# Interface substitutions in a minibinder against a bacterial DUF3800 protein

## The starting design

The starting design is an 87-residue minibinder that lays its third and fourth helices against a bacterial DUF3800 domain-containing protein.

Target sequence: MPMIPFMQRFPDLAARETRSVTVAGRTDIPDGEYGFLELFCDETGCDCRRAMIVVLRSDTKLNKIWASINYGWESLEFYKRWGGAWVDSSTAKGPFLDPLNPQTPYSPALLNLFRFLLQSPEYAQRIQTHYRIFRQTVDDSSANSALRHAAQPGHSNRHFKTR

Starting design: LKKRDKPPGEDLDDAELAELMREFDPELVPLADRLEAARRAGDRAAQGRIQREMMILFFEIELDVRNDDEQRAAFVVIMKREFARLQ

Modelled complex:
Amino acid sequence: MPMIPFMQRFPDLAARETRSVTVAGRTDIPDGEYGFLELFCDETGCDCRRAMIVVLRSDTKLNKIWASINYGWESLEFYKRWGGAWVDSSTAKGPFLDPLNPQTPYSPALLNLFRFLLQSPEYAQRIQTHYRIFRQTVDDSSANSALRHAAQPGHSNRHFKTR
Amino acid sequence: LKKRDKPPGEDLDDAELAELMREFDPELVPLADRLEAARRAGDRAAQGRIQREMMILFFEIELDVRNDDEQRAAFVVIMKREFARLQ
Repeated sequence: MPMIPFMQRFPDLAARETRSVTVAGRTDIPDGEYGFLELFCDETGCDCRRAMIVVLRSDTKLNKIWASINYGWESLEFYKRWGGAWVDSSTAKGPFLDPLNPQTPYSPALLNLFRFLLQSPEYAQRIQTHYRIFRQTVDDSSANSALRHAAQPGHSNRHFKTR
Repeated sequence: LKKRDKPPGEDLDDAELAELMREFDPELVPLADRLEAARRAGDRAAQGRIQREMMILFFEIELDVRNDDEQRAAFVVIMKREFARLQ
């Protein structure tokens, strides 16, 4: 299931609203400016209500992902129903370090920093709002594509989804 | 950067875009060139690797320019043009 950066669809909004944090004087995270960039699922009709958070540092000498975090904002029971028997609901809900992506020695501390940032209702709501905006674009594009295929003059024989 | 009456991404030709990209990072144009070469070769594995490198570089530049409205707006033009290529 592809995870697409929010900045790919909404580069202007992402440039203004992506959460960043200046870290200074900690022993567990190097000093610097860190961005908490958001990726969302682009599968049509998915109602996953979660993000991948990729933590980057503003240091152009090294293209490095400092942490990859899975985060869902619904209940654990929502993710049990969403994923069924085939999905580990605790990794679907998170926030949790993504086991399928490389991490750094700083990833556990960055995860704790992300959990702290989530205590801000404004930040938590911002992620959810970005998700809703992203989903609208994905679902509208699929509807437009289905309409375009149905309108093709060459008598398309392909079956289209009705939603 | 020049002010325009129209959306920036619609007015730049390829040479103007490349010049703008060099202003932000000397690796942007080479990375975009390598991605295009991989697309033309049909090399999906290389496309995926190079696309990830470009996305990471884009994120780092976005962080660097986030507090400068003019630079941020100019970089958004680059992102829109390059993301249009990626579909």

On binder helix 3, M55 rests on target P5, I56 on target N63 and I65, and F59 on the hydrophobic target residues M7, L37 and L56. Binder helix 4 runs along the target from M7 to R16. All structures and substitution effects here come from computational prediction, and none is measured. Each mutant is compared with its parent, the best design up to that point.

## Contacts with target P11, A15 and S58

The first mutant combines D to T at position 64 with K to G at position 80, and ranks far lower. In the parent, D64 only grazes target S58, while K80 lies against target P11. The mutant has no reliable predicted placement. Glycine would remove the P11 contact and may loosen helix 4, but the two effects are not separated.

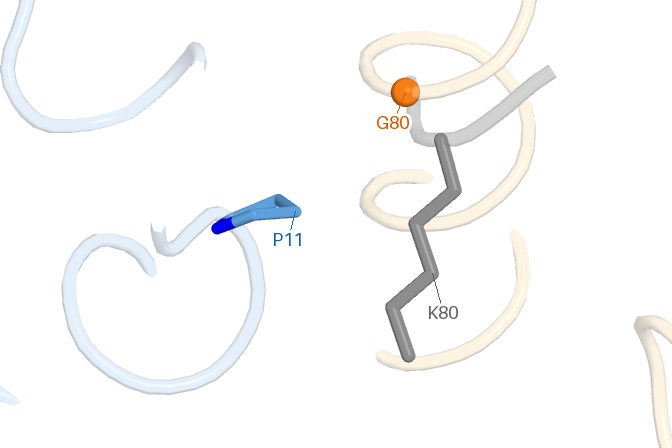
K to G at position 80 beside target P11, overlaid on the parent's pose, with the old side chain gray, the new one orange and target residues blue. Here and below, any dashes link polar atoms that lie close in one sampled model; the text goes by what most predictions agree on, which may be fewer bonds.

E to H at position 62 gives a large predicted loss. The parent's glutamate sits against target A15 and hydrogen bonds to its backbone. The mutant's binding mode is uncertain, perhaps because a shorter, stiffer histidine cannot reproduce that geometry.

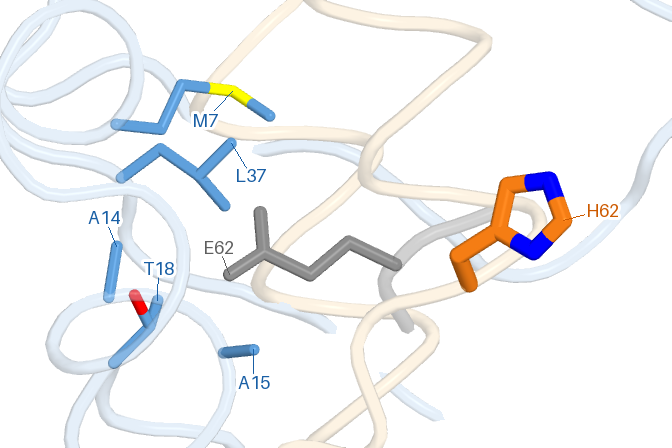
E to H at position 62, overlaid on the parent's pose near target A14, A15 and T18.

With E to K at position 62 and L to F at position 63, predicted affinity is much lower. Lysine reverses the charge beside target A15, and phenylalanine adds bulk where leucine meets target S58. Either could explain why no dependable complex emerges.

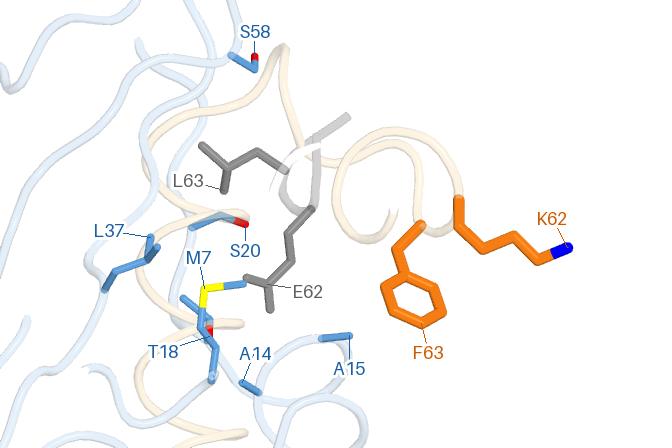
E to K at position 62 and L to F at position 63, overlaid near target A15, T18 and S58.

## The binder loop and the helical contact face

Pairing D to Y at position 25 with F to I at position 83 has a strongly negative predicted effect. Binder D25 lies in a loop without a steady target contact, whereas F83 on helix 4 covers target M7 and Q8. Isoleucine may cover them less well, though the mutant's placement is unresolved and the loop change could contribute.

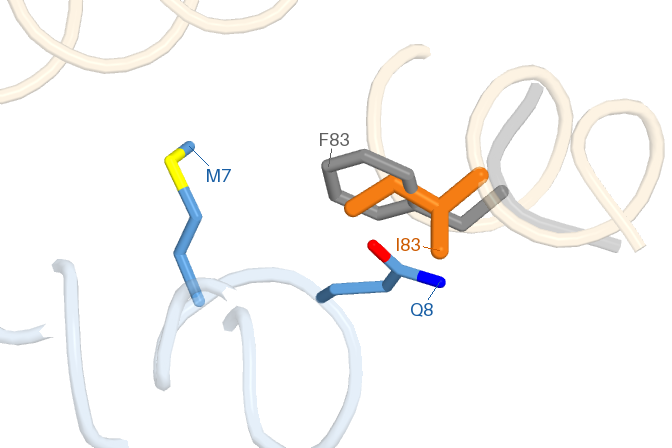
F to I at position 83, overlaid near target M7 and Q8.

A mutant with D to G at position 25 and F to W at position 59 is far inferior by the score. Tryptophan may crowd the patch of target M7, L37 and L56 that phenylalanine occupies. With a second substitution present and no trustworthy pose, this remains conjecture.

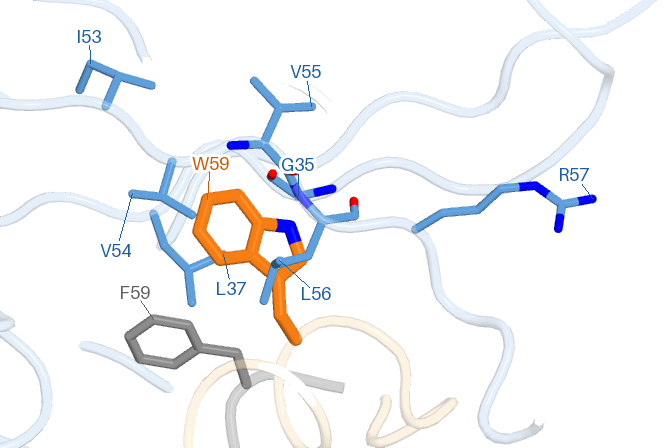
F to W at position 59, overlaid near target L37, V54 and L56.

R to Y at position 72 ranks far below the parent. Arginine on helix 4 lies along target A15 and R16, and a rigid ring may follow that surface less readily. The tyrosine's own contacts cannot be assigned with confidence.

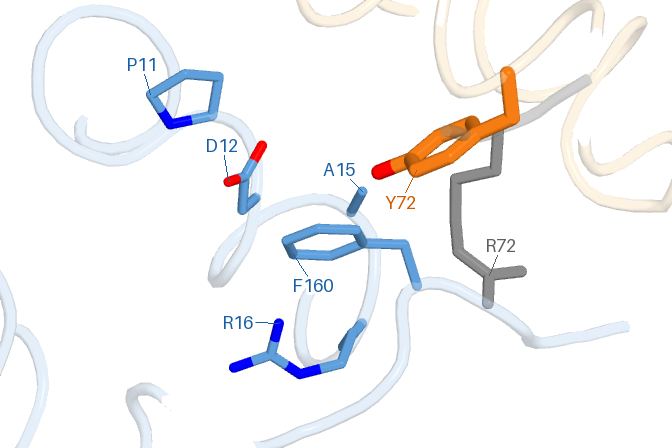
R to Y at position 72, with target P11, D12, A15 and R16.

D to H at position 25, made alone, produces a large predicted loss. The mutant has no well-defined placement, and because the parent's aspartate makes no steady contact, the contacts do not explain the result. It does caution against blaming positions 83 and 59 for the earlier losses that also involve D25.

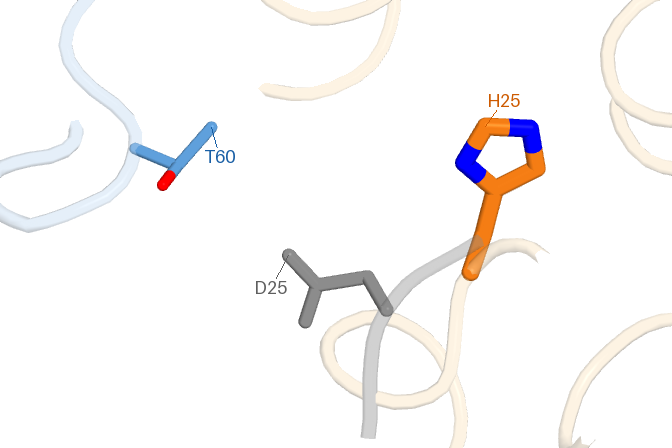
D to H at position 25, overlaid near target T60.

## The surface around target M7 and P11

Combining F to G at position 59 with D to Q at position 64 gives a large predicted gain. Glycine only brushes target M7, L37 and L56, but glutamine settles against target S58 more fully than aspartate, and binder M55 now reaches target L39. Removing the ring may let helix 3 seat better, and the longer, neutral glutamine may suit the target loop. Neither is tested alone, and both carry forward in the new parent.

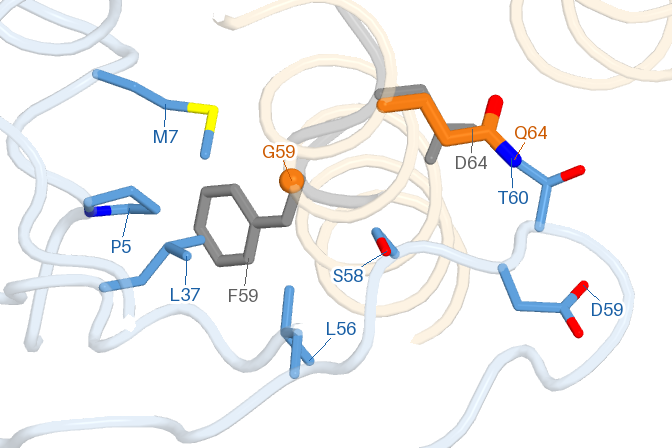
F to G at position 59 and D to Q at position 64, with target M7, L37, L56 and S58.

On this parent, F to S at position 83 makes predicted affinity much lower. A small polar side chain replaces the ring over target M7 and Q8, and the complex is no longer predicted reliably. Together with the isoleucine mutant, this suggests a need for broad nonpolar coverage.

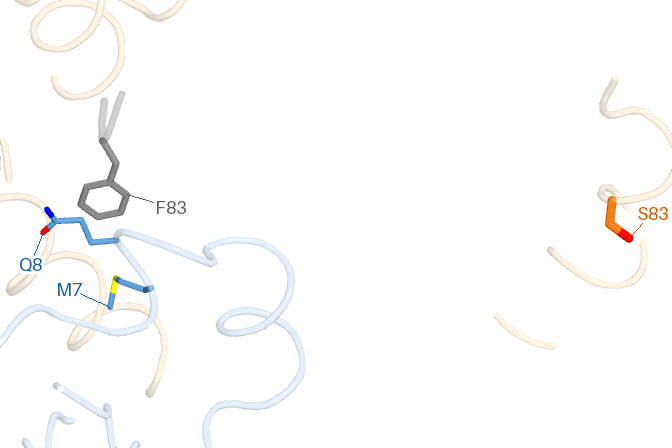
F to S at position 83, overlaid near target M7 and Q8.

M to A at position 55 with R to E at position 72 is far inferior by the score. Alanine is probably too short to keep methionine's contacts with target P5 and L39. Glutamate might be expected to relieve repulsion between binder R72 and target R16, but any such benefit is hidden in a double mutant with no credible pose.

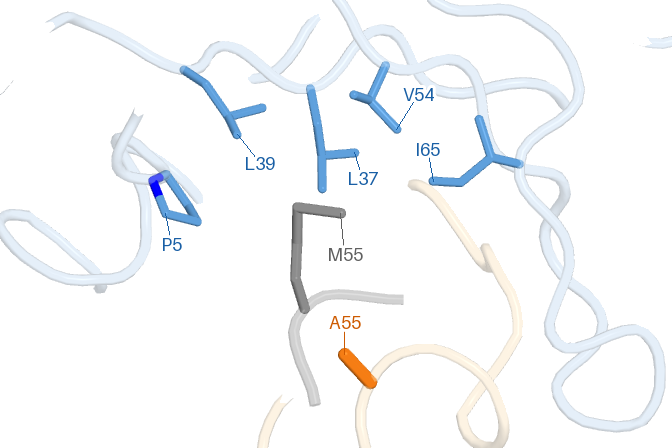
M to A at position 55, overlaid near target P5, L37 and L39.

M to L at position 55 with Q to E at position 64 ranks about level with the parent. Leucine keeps the contacts with target P5 and L39, as suits a similarly sized hydrophobic residue. Glutamate only skims target S58 and K61, while binder D25 gains a salt bridge to target K61 and binder E62 meets target M7. These shifts may offset one another, and neither substitution is kept.

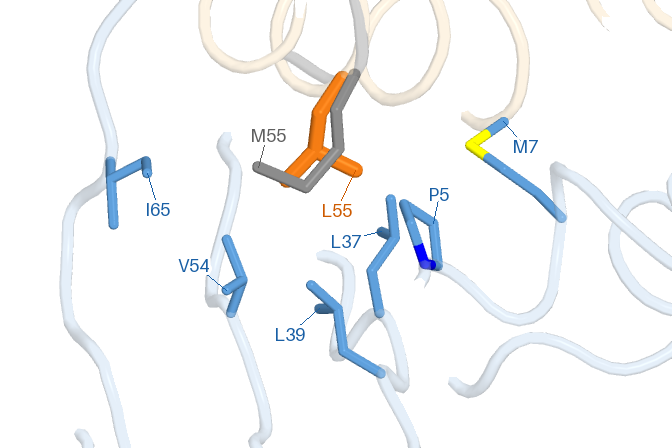
M to L at position 55, with target P5, M7 and L39.

The predicted effect of K to V at position 80 is strongly negative. Lysine's long aliphatic stem lies on target P11, whereas the valine mutant cannot be placed reliably. Like glycine, valine has less reach and favors helices less, and either property may matter.

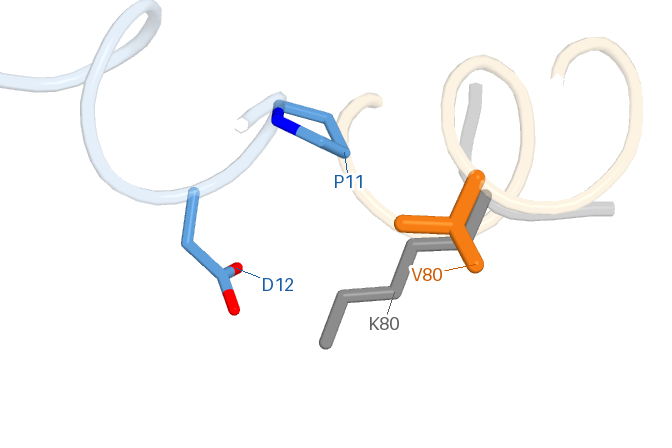
K to V at position 80, overlaid near target P11 and D12.

## The target loop around N63 and the helix at D12

E to Q at position 60 yields higher predicted affinity. Glutamate lies against target D59 and T60 and hydrogen bonds to the backbone of target N63 and K64. Glutamine bonds instead to the backbone of target R57 and L62. Its amide can both donate and accept hydrogen bonds, and losing a negative charge beside target D59 probably helps. Elsewhere, binder D25 forms a salt bridge with target K61, binder E53 makes a backbone hydrogen bond with target N63, and binder L63 meets target T18. This mutant becomes the parent.

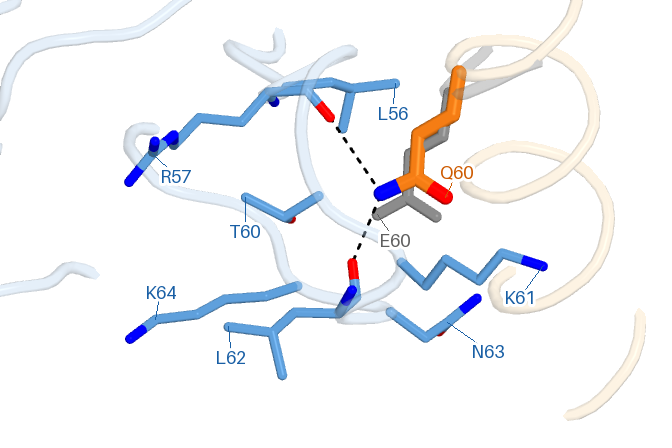
E to Q at position 60, with target R57, T60, L62 and N63.

I to E at position 56 ranks far lower. Isoleucine nestles among target L56, N63, K64 and I65, of which glutamate retains only I65. Binder E53 also loses its hold on target N63, and binder D25 its salt bridge. A charge at this partly hydrophobic site appears to unsettle contact along the target loop.

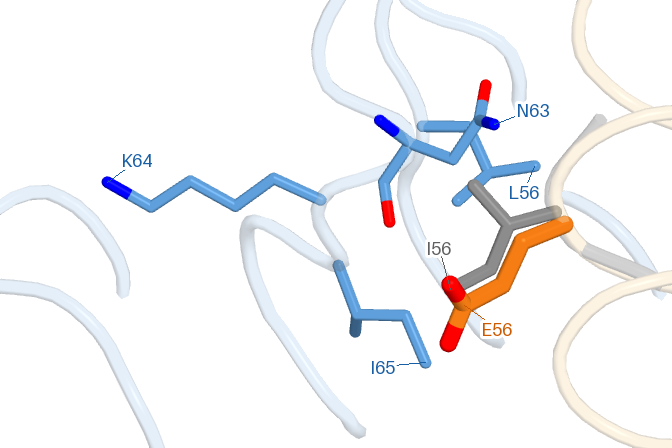
I to E at position 56, with target L56, N63, K64 and I65.

V to W at position 76 brings a large predicted loss. Valine touches target P11 and D12, but tryptophan keeps only P11. New contacts appear, including a salt bridge from binder R72 to target D12 and a hydrogen bond from binder R52 to target N101. However, binder M55 leaves target M7 and L39, and binder D25 leaves target K61, suggesting that the bulky ring shifts the whole binder.

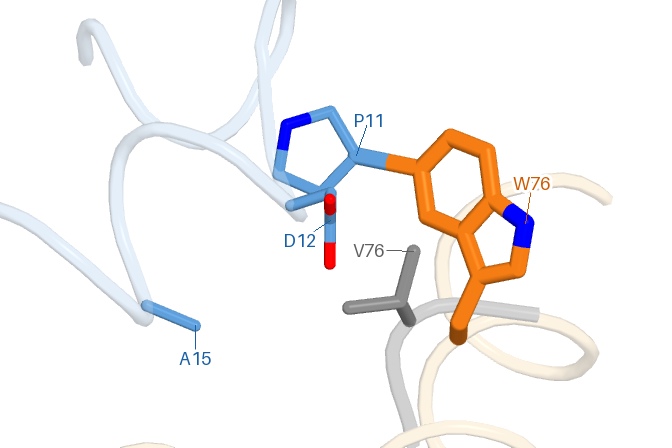
V to W at position 76, with target P11, D12 and A15.

## What the target asks of a binder

The best design overall carries F to G at position 59, E to Q at position 60 and D to Q at position 64. It ranks far higher than the start, and its interface is predicted with confidence.

Final design: LKKRDKPPGEDLDDAELAELMREFDPELVPLADRLEAARRAGDRAAQGRIQREMMILFGQIELQVRNDDEQRAAFVVIMKREFARLQ

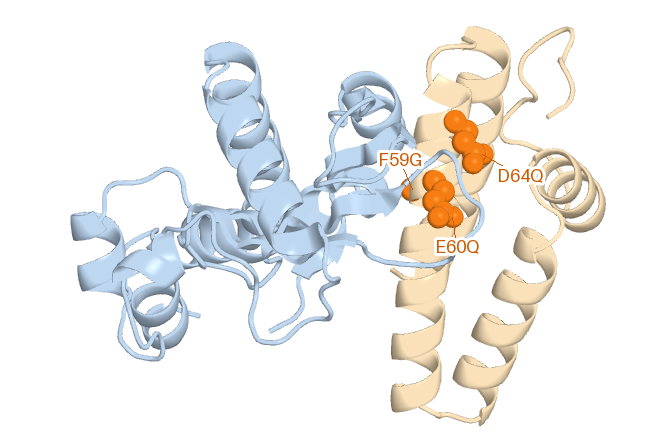
The final complex, with the target pale blue, the binder pale orange and side chains that differ from the start as orange spheres.

On binder helix 3, the predictions favor methionine or leucine at position 55 against target P5 and L39, and hydrophobic isoleucine at 56 against target L56 and I65. They prefer neutral glutamine to glutamate at 60, where it bonds to the target backbone. Glycine at 59 and glutamine at 64 are supported only as a pair, and glutamate is best retained at 62.

On binder helix 4, they favor long, flexible side chains at 72 and 80, compact valine at 76, and an aromatic ring at 83 over target M7 and Q8. Aspartate at binder position 25, which pairs with target K61 in the final model, is also worth keeping. The predictions argue against a charge at 56, large rings at 72 or 76, and shorter side chains at 80 or 83.